Researcher: The target is uL23, a protein of the bacterial large ribosomal subunit: MRGTLVLLRPVITERSMTETGSGRYTFEVIKDATKQEIAAAVAEAFKVDVVDVNTMTVRGKERRLGRRIGRRPDWKKAIVTIAEGQKIERYFVEGV

The starting design is a nanobody: EVQLVESGGGLVQAGGSLRLSCVASGIDVEDHNHAWYRQPPGNERDWVATIIGDYTNYADSVKGRFTVSRDNAKNTLYLQMNSLEPEDTATYYCWDNEEKIWGQGTLVTVSS

How does it sit?

Modeller: Every structure and outcome here is computed, with no binding measurements behind it. Numbering runs sequentially along each chain. The binder's CDR2 residues Thr50, Ile52, Tyr55 and Asn57 cover a target helix carrying Lys35 to Ala40 and the neighbouring stretch from Asp49 to Val53. From the framework, Trp47 lies against target Val51 and Ala83, and Lys63 pairs with target Asp49. In CDR1 and CDR3, Asn33 and Asn97 hydrogen-bond to the target strand around Asp52, while Glu98 forms a salt bridge with target Lys35.

Researcher: What does the first trial, N57A in CDR2, do?

Modeller: It is expected to enhance affinity greatly. Alanine gives up a hydrogen bond to target Asp49 but still rests against it, and binder Asp54 gains packing with target Gln36. A smaller side chain may let the loop settle better. This becomes the template, the best design so far, on which substitutions are made.

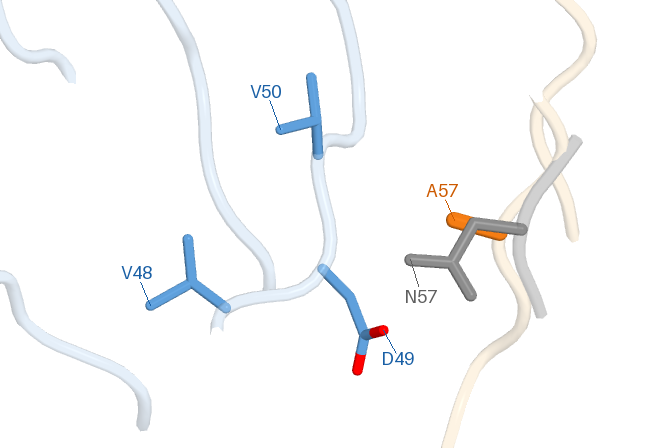
N57A beside target Asp49, with the old side chain gray, the new one orange and target residues blue. In every panel, a dashed line is a polar contact in that particular model; the discussion ignores those that don't recur across predictions.

Researcher: And T50E, also in CDR2?

Modeller: A large reduction in affinity is expected. Threonine packs against target Val51 and hydrogen-bonds to its backbone. With glutamate the binder adopts another pose, where this residue meets target Arg90, Tyr91 and Phe92. The original site probably cannot accommodate a long, charged side chain.

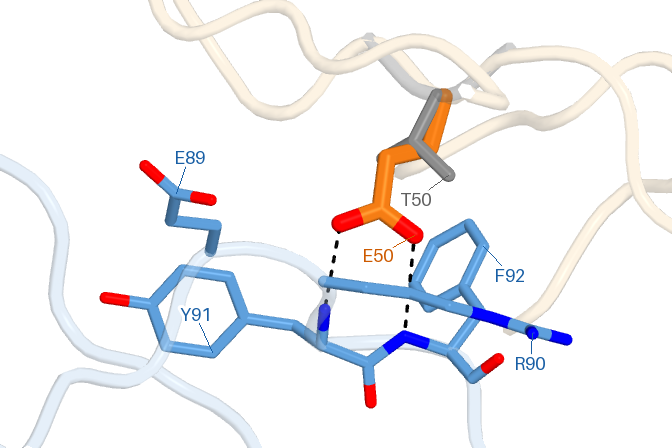
T50E near target Arg90, Tyr91 and Phe92, with the old binder laid onto the new pose.

Researcher: What about T50I?

Modeller: That is expected to reduce affinity sharply. Isoleucine is branched like threonine but lacks a hydroxyl to offer the backbone of target Val51, and no reliable binding arrangement emerges.

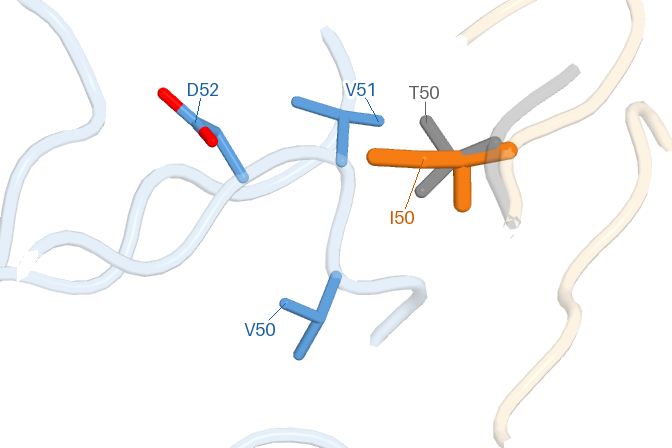
T50I beside target Val50, Val51 and Asp52.

Researcher: How does Y55L fare in the same loop?

Modeller: Predicted affinity falls steeply. In the template, tyrosine lies across target Ala39, Ala40, Ala43 and Val50 and hydrogen-bonds to the Val50 backbone. Leucine has neither ring nor hydroxyl, and the binder's placement becomes uncertain.

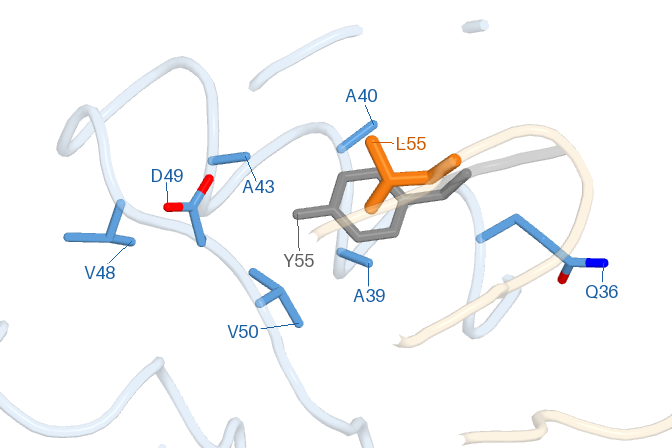
Y55L among target Ala39, Ala40, Ala43 and Val50.

Researcher: What happens with N33S in CDR1?

Modeller: It is expected to enhance affinity, and joins N57A in the template. Asparagine hydrogen-bonds to target Asp52 and the Val53 backbone, whereas serine only grazes target Lys35. Meanwhile, binder Asn97 trades its hydrogen bond to Asp52 for one to the Val53 backbone. The smaller residue may make room for CDR3 against the strand.

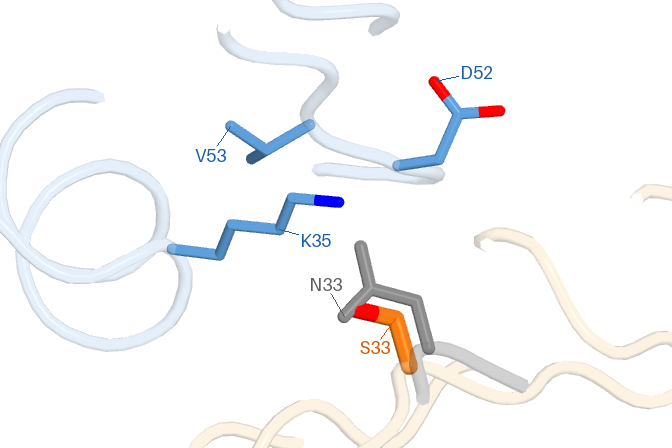
N33S near target Lys35, Asp52 and Val53.

Researcher: With Ser33 in place, what does the reversal A57N do?

Modeller: It is expected to reduce affinity greatly, although the hydrogen bond to target Asp49 returns. That bond apparently does not repay the cost of fitting asparagine here.

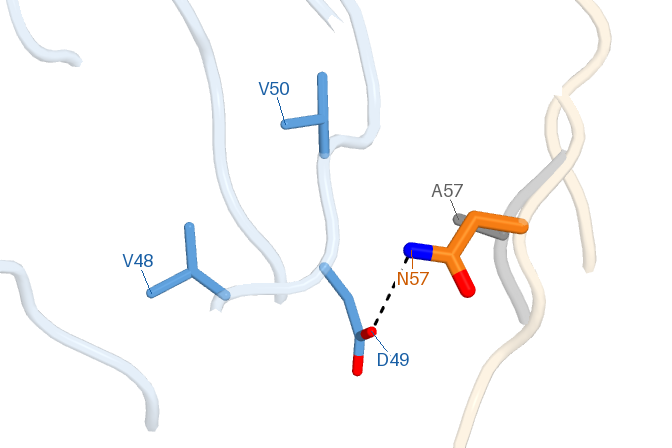
A57N beside target Val48, Asp49 and Val50.

Researcher: And Y55W?

Modeller: A large loss of affinity is predicted. Tryptophan still covers target Ala39, Ala40 and Val50 and reaches Gln36, but loses Ala43 and the Val50 backbone bond. Binder Ala57 leaves target Asp49, which binder Trp47 now touches, and binder Asp46 approaches the like-charged target Glu84. An aromatic ring alone seems insufficient.

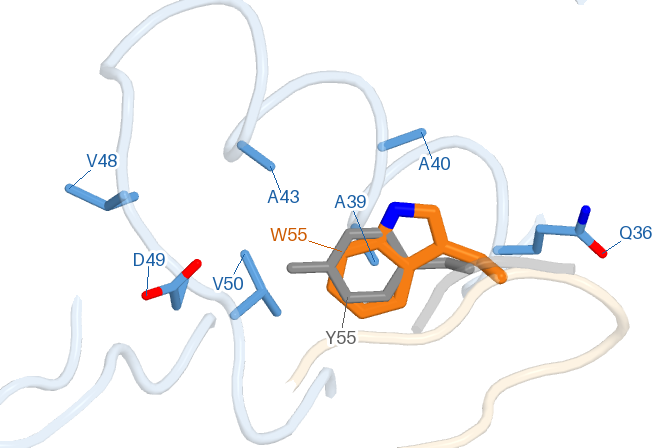
Y55W among target Gln36, Ala39, Ala40 and Val50.

Researcher: What does A57I give?

Modeller: Much lower expected affinity. Alanine fits against target Asp49, while the isoleucine variant cannot be placed with confidence. Its branched bulk may crowd the target loop.

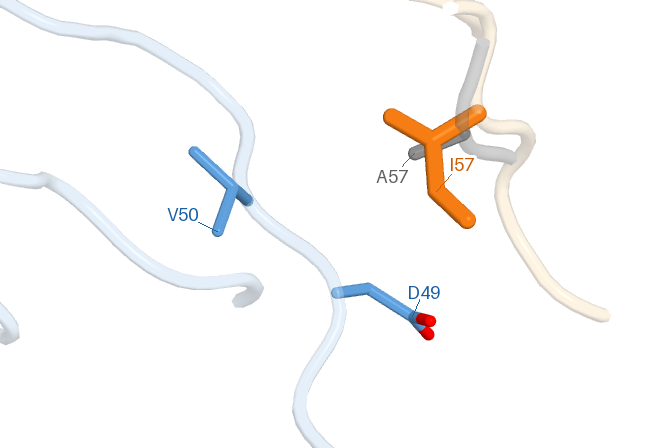
A57I next to target Asp49 and Val50.

Researcher: How about T50L?

Modeller: This substitution is expected to reduce affinity substantially. Leucine touches target Val50 and Val51 but loses threonine's backbone bond. Binder Trp47, Ala57 and Asn97 also lose packing, despite new contacts from binder Ile52 to target Val53 and from Asn97 to target Asp52. The larger residue seems to unsettle the surrounding fit.

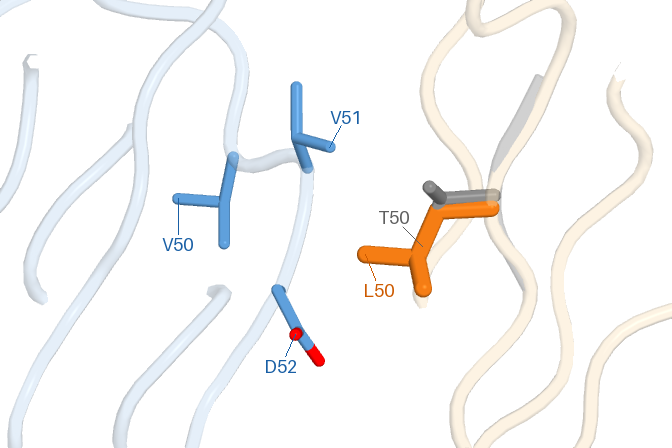
T50L against target Val50, Val51 and Asp52.

Researcher: And A57K?

Modeller: Affinity is expected to drop sharply. Lysine could in principle pair with target Asp49, but alanine's contact there gives way to an uncertain pose. As with asparagine and isoleucine, size is a plausible cause.

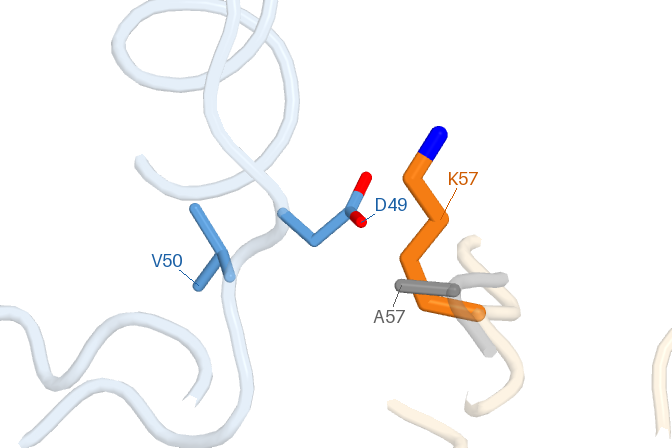
A57K next to target Asp49 and Val50.

Researcher: What is the outcome of Y55V?

Modeller: It is expected to reduce affinity. Valine touches only target Gln36 and Ala40, and appears too short to span from the helix to the Val50 backbone as tyrosine does.

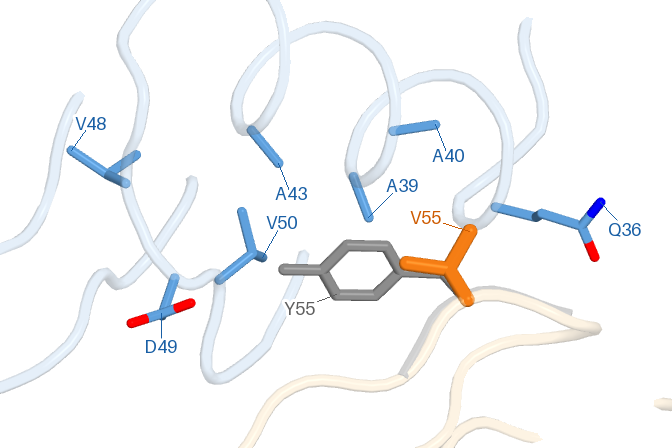
Y55V near target Gln36, Ala40 and Val50.

Researcher: What about Y58K in CDR2?

Modeller: Predicted affinity stays about the same, so the template keeps tyrosine. Either residue merely brushes target Asp49, and lysine forms no salt bridge with it.

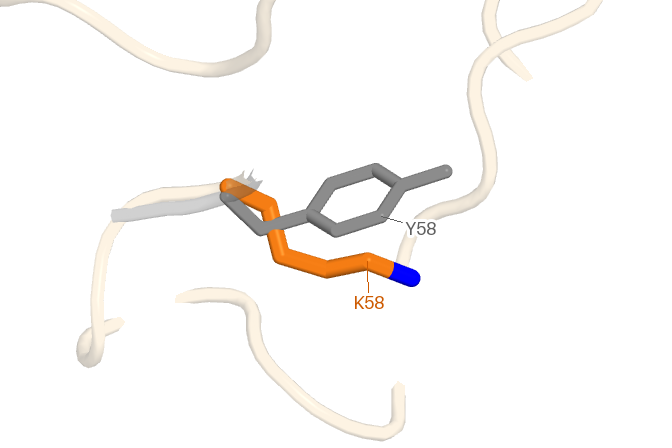
Y58K, with no target residue close enough to draw.

Researcher: How does I52H do, in the same loop?

Modeller: It is expected to reduce affinity greatly. Isoleucine nestles against target Lys35 and Gln36, while histidine yields no dependable pose. A flat, polar ring may be a poor match for the carbon stems of those side chains.

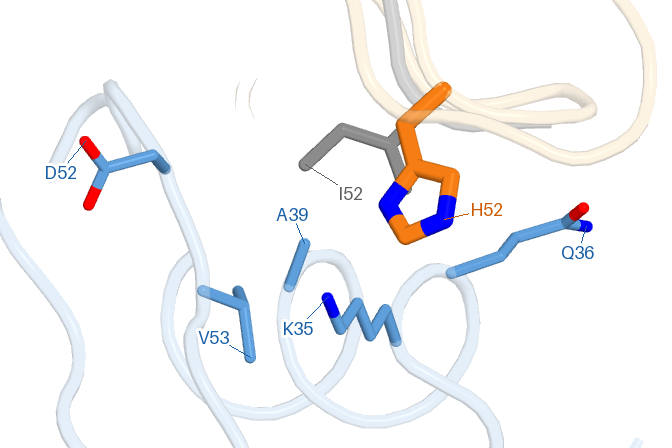
I52H near target Lys35 and Gln36, with the variant laid onto the earlier design's pose.

Researcher: And Y55N?

Modeller: A large reduction in affinity is expected. Asparagine retains contact with target Ala40 and hydrogen-bonds to the Gln36 backbone, but loses Ala39, Ala43 and Val50. Binder Ala57 also leaves target Asp49, while binder Asn97 regains its bond to target Asp52. These polar contacts apparently cannot replace tyrosine's broad fit.

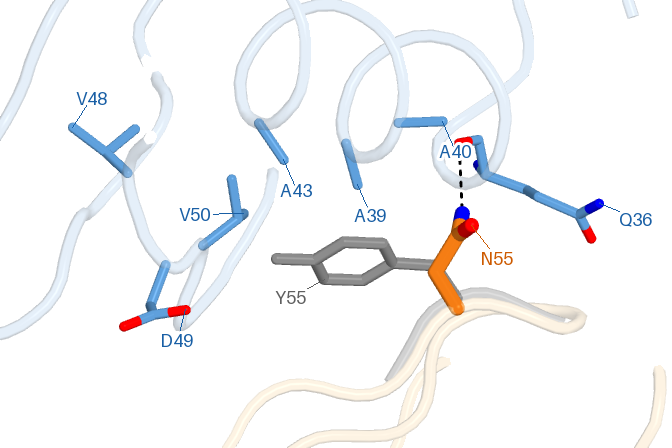
Y55N beside target Gln36, Ala40 and Val50.

Researcher: What does T50I do now that the template carries Ser33?

Modeller: Again, predicted affinity falls steeply. This time there is a pose to read: isoleucine touches target Val51 without the backbone bond. Binder Trp47 loses target Ala83, and binder Asn97 exchanges packing on target Asp52 for a hydrogen bond. Threonine's hydroxyl and compact size probably both matter.

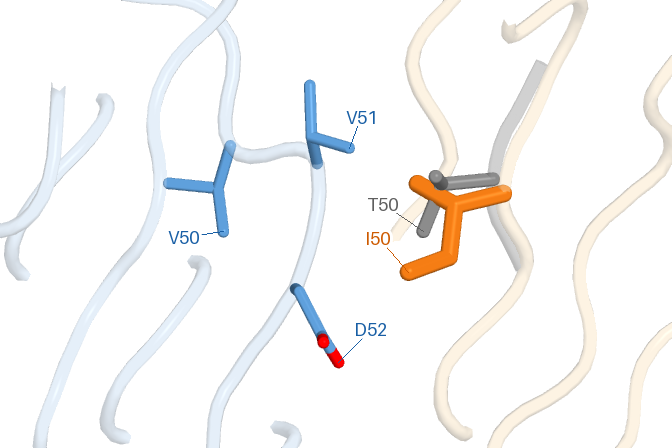
T50I near target Val50, Val51 and Asp52.

Researcher: How about Y58H?

Modeller: It is expected to leave affinity essentially unchanged, and is not carried forward. Histidine, like tyrosine, scarcely reaches target Asp49.

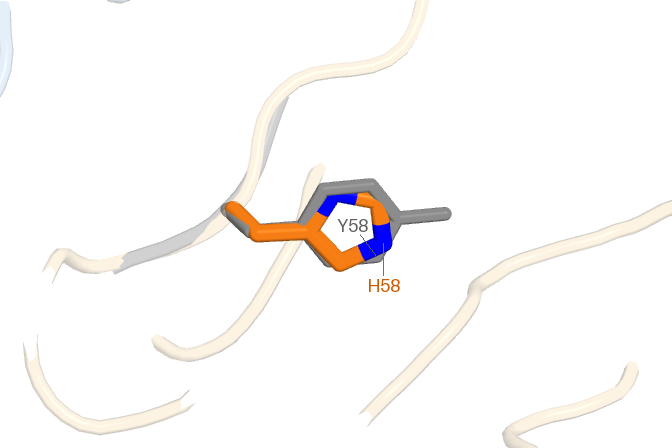
Y58H, with no target residue near enough to show.

Researcher: What happens with K100Q in CDR3?

Modeller: Little change in affinity is predicted, and the template keeps lysine. Its hydrogen bond to target Asn54 disappears, and glutamine makes no lasting contact, so that bond seems to contribute little.

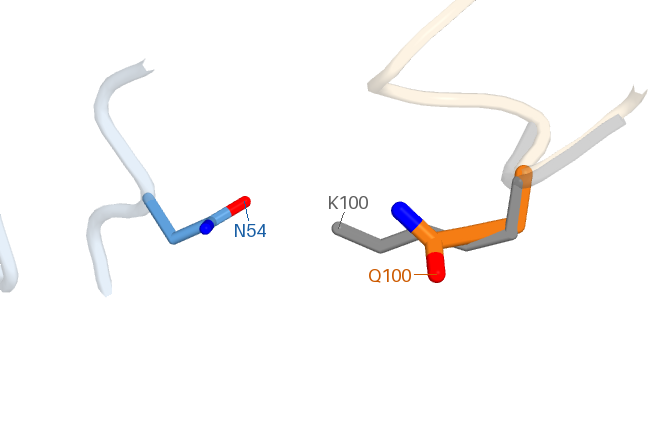
K100Q beside target Asn54.

Researcher: And Y55D?

Modeller: That is expected to reduce affinity severely. Tyrosine's packing and backbone bond give way to an unresolved pose. A short, charged side chain is probably ill suited to the target's alanine-rich patch.

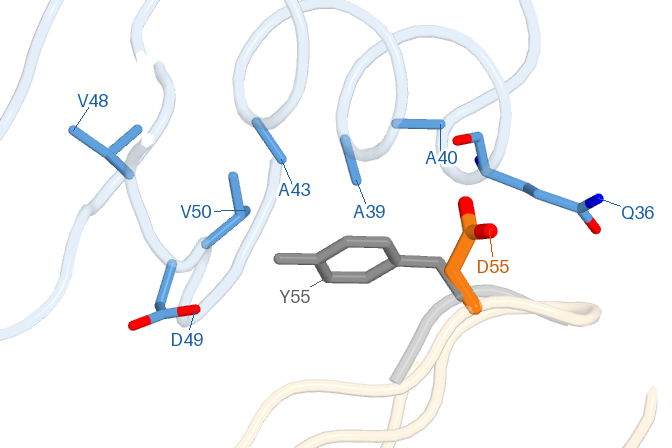
Y55D near target Ala39, Ala40, Ala43 and Val50, with the variant laid onto the earlier design's pose.

Researcher: Which design is best overall?

Modeller: N33S/N57A, which has a confidently modelled interface and is expected to enhance affinity greatly over the start: EVQLVESGGGLVQAGGSLRLSCVASGIDVEDHSHAWYRQPPGNERDWVATIIGDYTAYADSVKGRFTVSRDNAKNTLYLQMNSLEPEDTATYYCWDNEEKIWGQGTLVTVSS

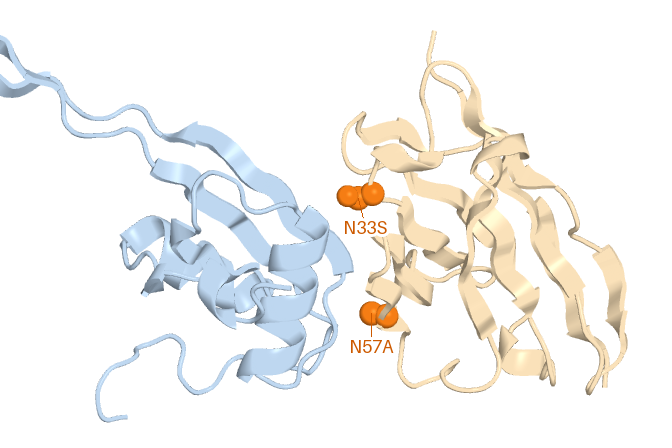
The final complex, target pale blue and binder pale orange, with the side chains changed by N33S/N57A as orange spheres.

Researcher: What does this target want from a binder?

Modeller: The predictions favor a closely fitted CDR2. Binder Thr50 supplies a compact hydrogen-bonding partner for the target's Val51 backbone, and binder Ile52 an aliphatic surface for target Lys35 and Gln36. Binder Tyr55 both covers the helix alanines and bonds to the target's Val50 backbone. Small residues are preferred at binder positions 57 and 33, alanine and serine respectively, even at the price of hydrogen bonds.

Binder Trp47, Lys63, Asn97 and Glu98 add supporting contacts, though no trial tests them, while positions 58 and 100 tolerate the substitutions tried. The predictions disfavor extra bulk or charge at 50 and 57, histidine at 52, and every tested replacement for Tyr55.